# Nanobody mutations against ribosomal silencing factor RsfS

The target is ribosomal silencing factor RsfS from Verrucomicrobiota: MDSRKLALLCRELADNKKAEDIAILDVRELSSVTDYFVIASGTSEPHLRAIVDEITDKLRDEHDVRPKAIDGTLQAAWVVLDYFDVIVHVMRQDVRERYDLETLWGDAPRLKPRQRRTRTPSRKA

The starting nanobody, numbered sequentially along its chain: EVQLVESGGGLVQPGGSLTLSCAASGFTVSSYLMAWYRQAPGKKRELVAGIISNGRTNYADSVKGRFTISRDNAKNSVYLQMNSLRAEDTAVYYCAASERFYLLLGRDVYWGQGTLVTVSS

The predicted pose of the binder on its target:
């Protein structure tokens, strides 16, 4: 899967579980290790778990995509999903502000926020 | 064995300058993300400045224009030049290093012991 498409999919999956402040940083010109960072916030340990599980389960089940590594812990309120060309940071907001990856990579271009899906078609009989 | 040793802290008057040093051993600073963080009494640790492997630098808004991070590959060291110091810059300053080009708490991140900077009349 193309790395940009994977980053956008990770954003969609995080949004499905109502992750907050989802950002995608394009680090292709700044890093030789990965192409994109996806950063998303949760409000509690169960919320962080829901976000992480949605990303990992859907990428595995629907796309046969598995991470190279998973680092961090839910107890530390910072989980890192290493998908080779995309690295996903799922963090509680206060931890995200403390370590401030967005300032560390402040000259990385950001992908625009996705347009929200506000319509739910009803197809139930 | 990875080690980071900070030095250069001390007492300085408002408006003054200091240079902090971070000497690294066990890895090559040019291959790592290097950063300075600071922690004031009763406050959370916060990012001050970072330099990535290709030499690009980034700064917290509170220090931009006053602080400069730099790297000396021959001495395997990173520096923080602090100018126009203010009372709110008083903190313990920590050098941090990460091989994976992102900082992850408790893993793949190395921290120095810190150096105290006090800005006071």

All structures and outcomes here are computed predictions, with no binding measurements behind them.

## Ile52Phe + Leu104Thr

What follows from an aromatic ring in the nanobody's CDR2 and a smaller, polar residue in CDR3?

Result: Ile52Phe + Leu104Thr ranks higher than the start and becomes the running best. Binder Phe52 keeps isoleucine's contact with target Trp105 and trades target Leu30 for target Leu104. Binder Thr104 rests against target Trp78, which leucine only grazed. Neither mutation can be credited alone.

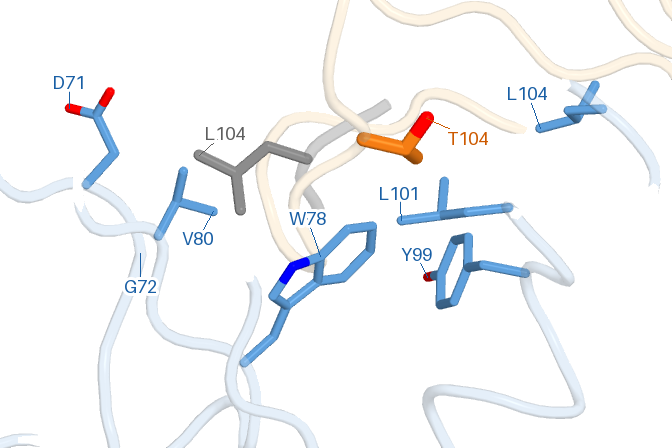
Leu104Thr near target Trp78 and Tyr99, with the old side chain gray, the new one orange and target residues blue. Throughout, dashed lines are the polar contacts of just the one model drawn; only those that persist from model to model count as bonds in the text.

## Tyr102Phe

Does removing a hydroxyl from CDR3 matter?

Result: Tyr102Phe ranks about level with the running best and is not kept. The ring leaves target Val33, Phe37 and Ile87 for target Trp78, Leu101 and Leu104, so one set of hydrophobic contacts may compensate for the other.

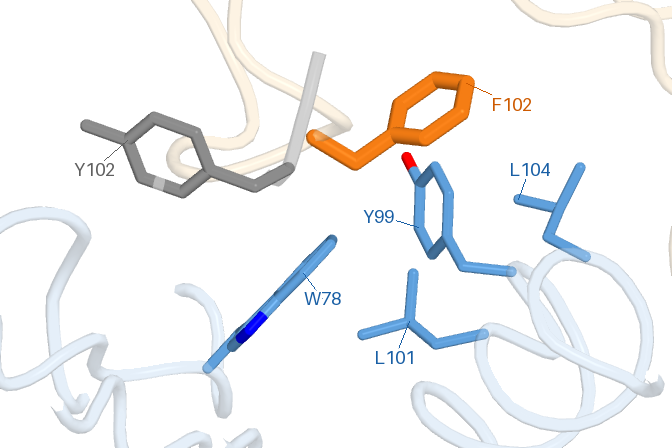
Tyr102Phe near target Trp78, Leu101 and Leu104, with the old binder overlaid on the new pose.

## Arg56Asn

How does a short, neutral amide fare in place of a CDR2 arginine?

Result: Arg56Asn ranks far lower. Binder Arg56 forms a salt bridge with target Asp107, hydrogen-bonds to the backbone of target Leu30, and lies against target Leu30 and Trp105. The mutant cannot be placed reliably, plausibly because asparagine lacks the reach and charge to link these loop residues.

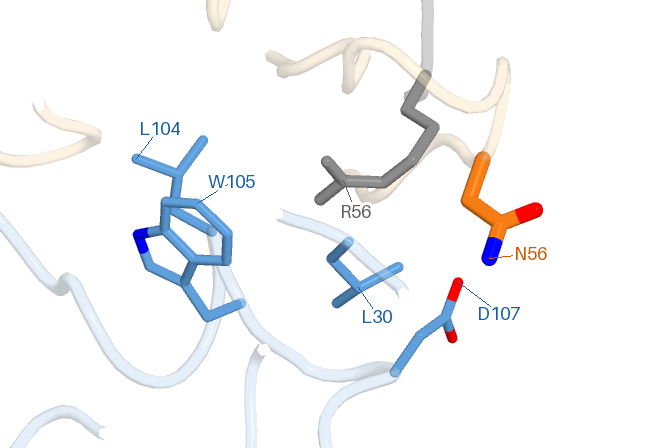
Arg56Asn beside target Leu30, Trp105 and Asp107.

## Asn58Gly

What happens when CDR2 position 58 has no side chain?

Result: With Asn58Gly, the modelled interface deteriorates sharply. Binder Asn58 touches target Leu104 and hydrogen-bonds to both its backbone and target Asp107. Glycine cannot supply these side-chain bonds, which may explain why no dependable binding pose emerges.

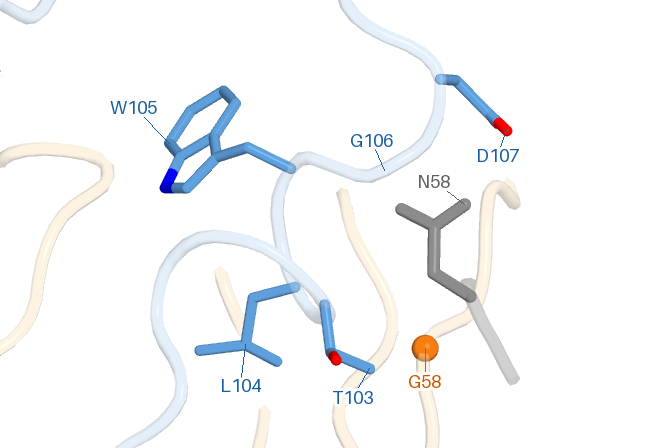
Asn58Gly beside target Leu104 and Asp107.

## Arg56Lys + Thr104Glu

What comes of a different positive group in CDR2 and an acid in CDR3?

Result: Arg56Lys + Thr104Glu ranks far lower, and its placement is uncertain. Lysine may not reproduce arginine's bonds to target Leu30 and Asp107, while glutamate puts a charge where threonine met target Trp78. Either could be responsible.

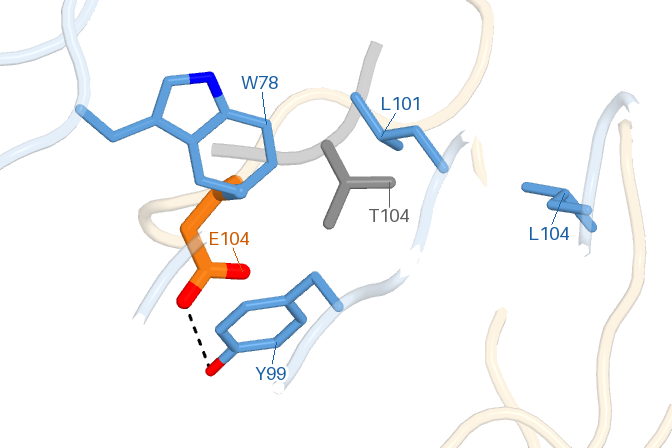
Thr104Glu near target Trp78, Tyr99 and Leu101.

## Phe52Ile + Asn58Thr

How does CDR2 respond to two beta-branched side chains?

Result: Phe52Ile + Asn58Thr ranks far lower, with no trustworthy pose. It removes the ring lying on target Leu104 and Trp105, and the amide bonded to target Leu104 and Asp107. Since the starting design docks with Ile52, suspicion falls more on threonine, though it is not tested alone.

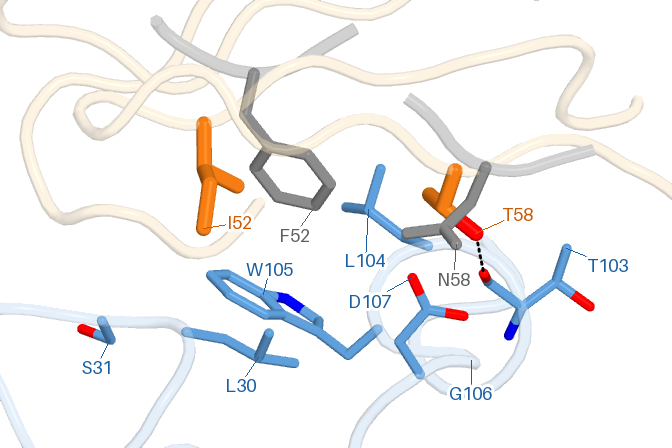
Phe52Ile + Asn58Thr near target Leu104, Trp105 and Asp107.

## Phe101Glu + Leu105Ile

What if CDR3 exchanges a ring for an acid, and a leucine for its isomer?

Result: The modelled interface improves with Phe101Glu + Leu105Ile, and both are carried forward. Binder Phe101 only brushed target Trp105, whereas Glu101 hydrogen-bonds to target Ser31 and Ser32 and contacts target Ser31, Val33 and Trp105. A carboxylate plausibly suits those polar serines. Binder Ile105 stays on target Trp78 and exchanges target Asp71 for the helical Ala76 and Tyr99, so either mutation could contribute.

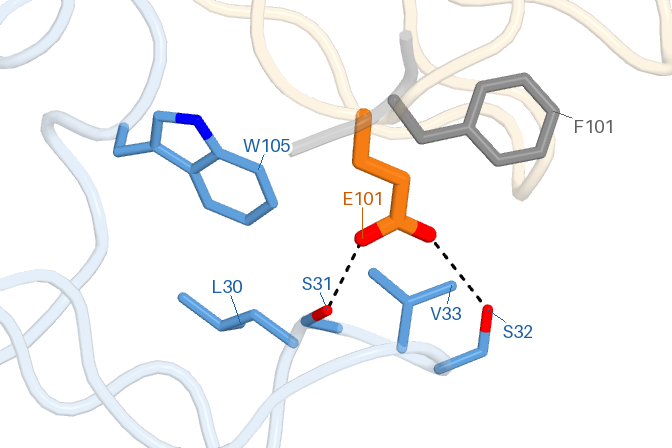
Phe101Glu near target Ser31, Ser32, Val33 and Trp105.

## Arg56Lys + Asn58Leu

What do lysine and leucine do at these two CDR2 positions?

Result: Arg56Lys + Asn58Leu ranks far lower and yields no reliable complex. Leucine is close to asparagine in size but cannot make its hydrogen bonds to target Leu104 and Asp107. Lysine may also loosen the link to target Leu30.

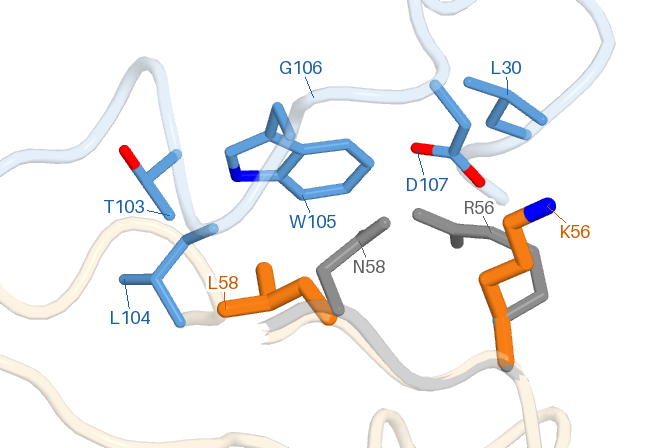
Arg56Lys + Asn58Leu overlaid on the earlier design's pose, near target Leu30, Leu104 and Asp107.

## Glu101Met + Tyr102Leu

How do two nonpolar, nonaromatic residues fare in CDR3?

Result: Glu101Met + Tyr102Leu ranks lower. Methionine gives up the hydrogen bonds to target Ser31 and Ser32 and only skims target Trp105. Leucine finds no lasting contact, whereas tyrosine covered target strand residues Phe37, Val80, Ile87 and His89. Hydrophobicity alone appears insufficient here.

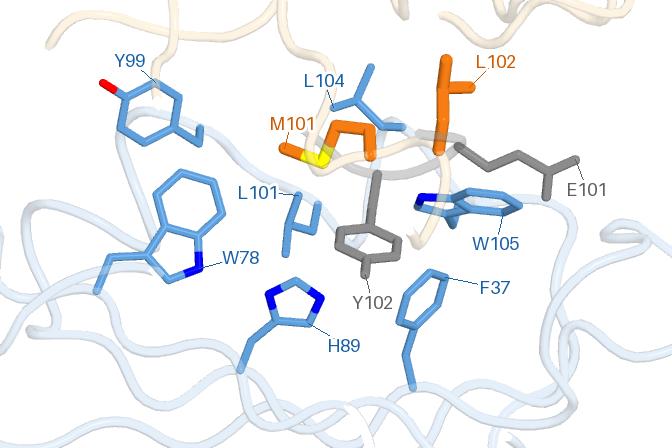
Glu101Met + Tyr102Leu near target Phe37, His89 and Trp105.

## Gly50Asp + Glu101Ala

What is the effect of adding an acid to CDR2 and removing one from CDR3?

Result: Under Gly50Asp + Glu101Ala, the modelled interface deteriorates severely, leaving the pose unresolved. Binder Gly50 lies just within reach of target Leu104, so aspartate might crowd a charge against that hydrophobic residue. Alanine also lacks the carboxylate that faced target Ser31 and Ser32.

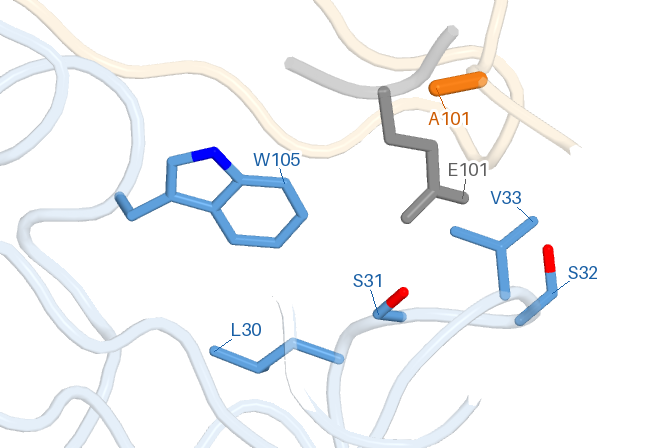
Glu101Ala overlaid on the earlier design's pose, near target Ser31, Ser32 and Trp105.

## Thr104Leu

What happens when binder position 104 returns to leucine?

Result: Thr104Leu ranks higher and joins the running best. Both side chains touch target Trp78, but the larger, nonpolar leucine may suit its ring better. Elsewhere, binder Tyr102 gains a hydrogen bond to target Asp82, and binder Arg45 and Leu103 reach target Arg98 and Asp71, respectively. Some packing on target Ser31 and Tyr99 is lost. The outcome hints that Phe52 drove the first mutant's gain, although the surrounding sequence has since changed.

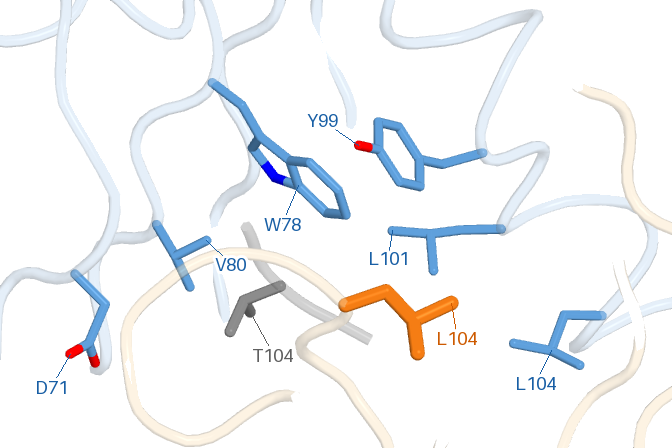
Thr104Leu near target Trp78, Val80 and Tyr99.

## Arg100Tyr + Glu101Leu

What follows when two neighbouring CDR3 charges become neutral?

Result: Arg100Tyr + Glu101Leu ranks far lower. The salt bridge from binder Arg100 to target Asp71 disappears, and tyrosine hardly reaches target Val33. Leucine keeps target Val33 but loses glutamate's contacts with target Ser31 and Trp105. Binder Tyr102 and Leu103 also shed contacts, suggesting a disturbance along the loop.

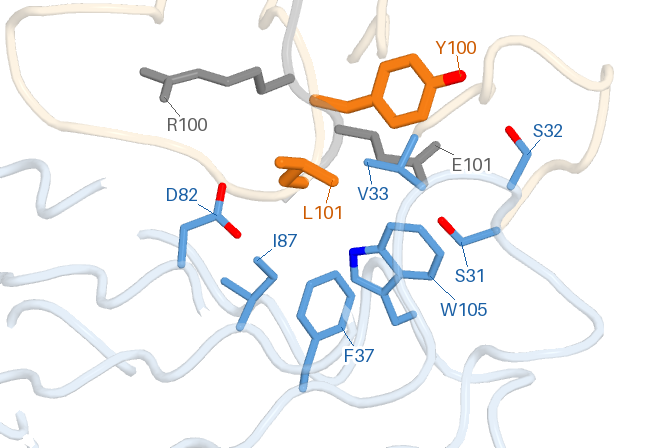
Arg100Tyr + Glu101Leu near target Ser31, Val33 and Trp105.

## Phe52Tyr + Arg100Gln

How does an added CDR2 hydroxyl combine with a neutral amide in CDR3?

Result: The modelled interface deteriorates greatly with Phe52Tyr + Arg100Gln, which has no convincing pose. Glutamine cannot form the salt bridge to target Asp71, and the hydroxyl may fit poorly beside target Leu104 and Trp105. The two effects cannot be separated.

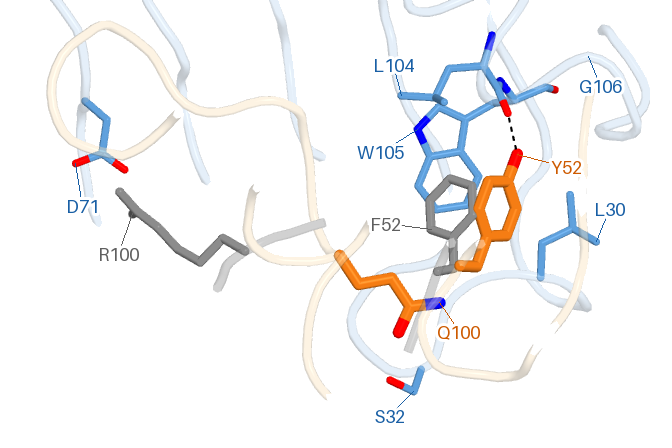
Phe52Tyr + Arg100Gln with target Asp71, Leu104 and Trp105.

## Leu103Ile

Does moving a side-chain branch in CDR3 make a difference?

Result: Leu103Ile ranks higher and is carried forward. The side chain keeps target Val80 and swaps the charged target Asp71 for Trp78, probably a better partner for a hydrocarbon. Binder Ile105 regains target Tyr99, although a few contacts go, including the hydrogen bond from binder Glu101 to target Ser31.

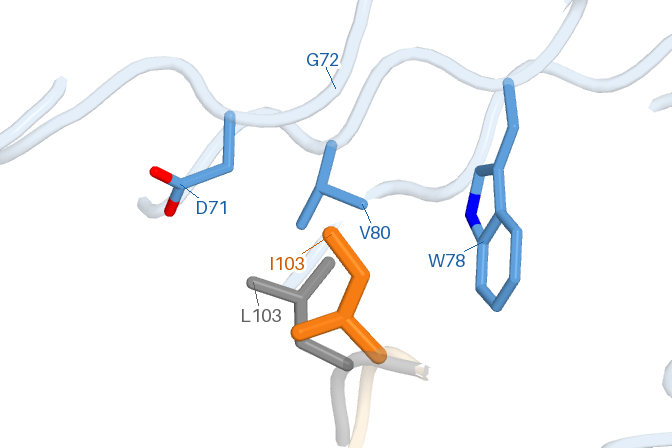
Leu103Ile near target Asp71, Trp78 and Val80.

## Arg56Lys + Tyr102Glu

What comes of lysine in CDR2 together with an acid replacing a CDR3 ring?

Result: Arg56Lys + Tyr102Glu ranks far lower. Lysine preserves the salt bridge to target Asp107 but lets go of target Leu30, and binder Asn58 loses its bond to that aspartate. Glutamate keeps target Phe37 and makes new contacts, including a hydrogen bond to target Ser31, yet leaves target Val80 and Ile87. Burying a charge among hydrophobic residues may cost more than the new contacts return.

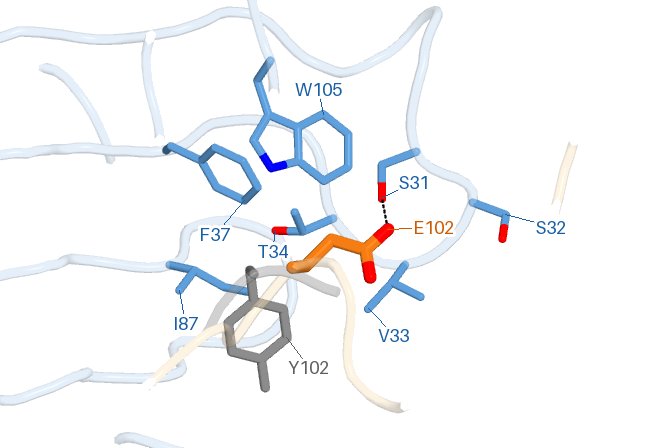
Tyr102Glu near target Ser31, Phe37 and Ile87.

## Tyr102Phe + Leu104Ile

How do two conservative CDR3 mutations fare together?

Result: With Tyr102Phe + Leu104Ile, the modelled interface deteriorates. Phenylalanine retains target Phe37, Val80 and Ile87. Binder Ile104 keeps target Tyr99 but moves from target Trp78 to Leu101, and its neighbours Ile103 and Ile105 lose packing too. Tyr102Phe alone was neutral in an earlier design, making Leu104Ile the likelier cause.

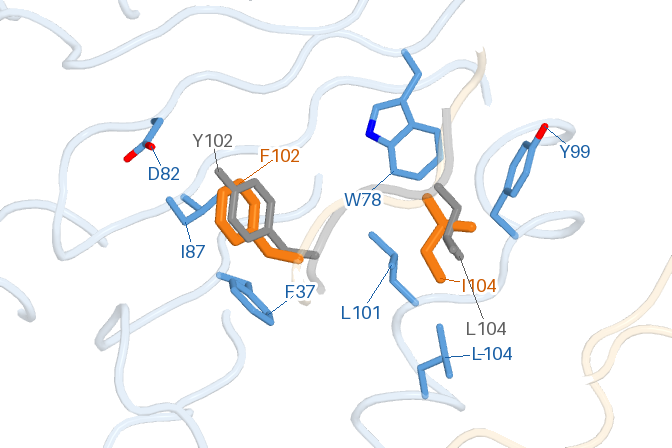
Tyr102Phe + Leu104Ile near target Phe37, Trp78, Tyr99 and Leu101.

## Tyr102Ser

What happens when binder position 102 has a hydroxyl but no ring?

Result: Tyr102Ser ranks far lower. Serine touches only target Phe37, giving up target Val80, Ile87 and His89, while binder Ile103 and Leu104 come off target Trp78. The ring probably both covers the strand surface and braces the loop.

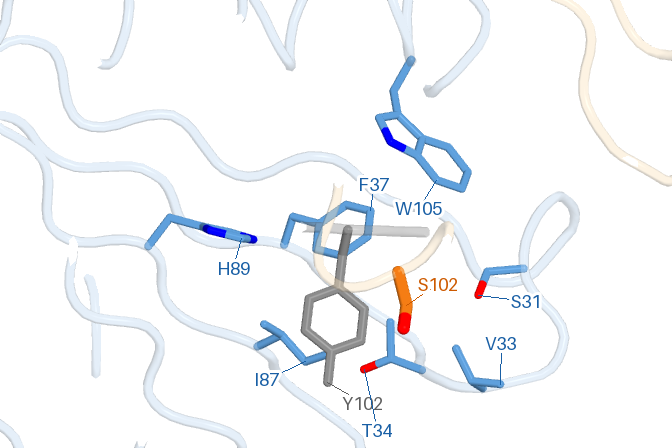
Tyr102Ser near target Phe37, Ile87 and His89.

## Arg100Asn + Ile105Pro

How does CDR3 respond to a short amide and a proline?

Result: Arg100Asn + Ile105Pro ranks far lower. Asparagine has no stable partner where arginine paired with target Asp71. Proline stays on target Trp78 but trades target Tyr99 for Gly72 and Val80, and binder Leu104 loses both its aromatic partners. The missing charge, a constrained backbone or both could be responsible.

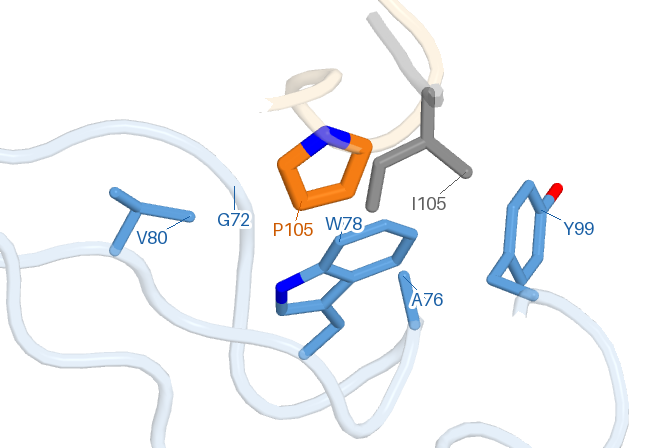
Ile105Pro near target Gly72, Trp78, Val80 and Tyr99.

## Ile52Phe + Phe101Glu + Leu103Ile + Leu105Ile

The overall best design carries these four mutations, ranks far higher than the start and has a confidently predicted interface.

Its sequence: EVQLVESGGGLVQPGGSLTLSCAASGFTVSSYLMAWYRQAPGKKRELVAGIFSNGRTNYADSVKGRFTISRDNAKNSVYLQMNSLRAEDTAVYYCAASEREYILIGRDVYWGQGTLVTVSS

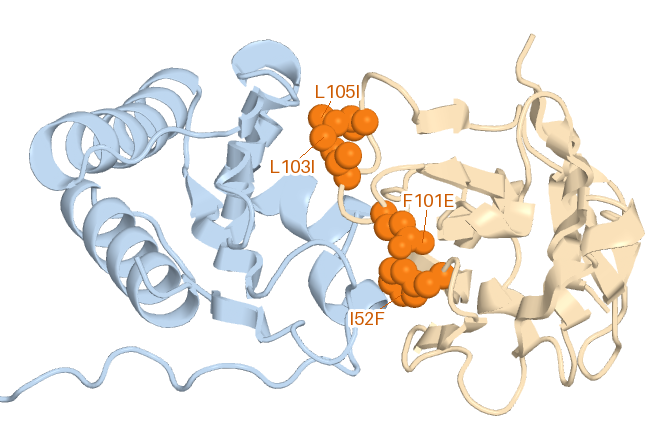
The final complex, with the target pale blue, the binder pale orange and side chains that differ from the start as orange spheres.

## What RsfS wants from a binder

In CDR2, the predictions favor Arg56 and Asn58, whose polar groups engage target Asp107 and the backbones of target Leu30 and Leu104. Beside them, binder Phe52 lays a nonpolar ring on target Leu104 and Trp105.

In CDR3, they favor positively charged Arg100 opposite target Asp71, and an aromatic residue at 102 over the target's strands. Glutamate is the preferred residue at 101, though it is never tested alone and finally makes only a backbone hydrogen bond to target Trp105. Binder Ile103, Leu104 and Ile105 form an aliphatic cluster around target Trp78, extending to target Val80 and Tyr99. Framework residues Tyr37 and Trp111 also contact target Tyr99 but are never varied.

The predictions argue against replacing binder Arg56 or Asn58 and against losing the ring at 102. On the weaker evidence of paired mutations, they also disfavor neutralizing Arg100, placing acids at binder positions 50, 102 or 104, and putting proline at 105.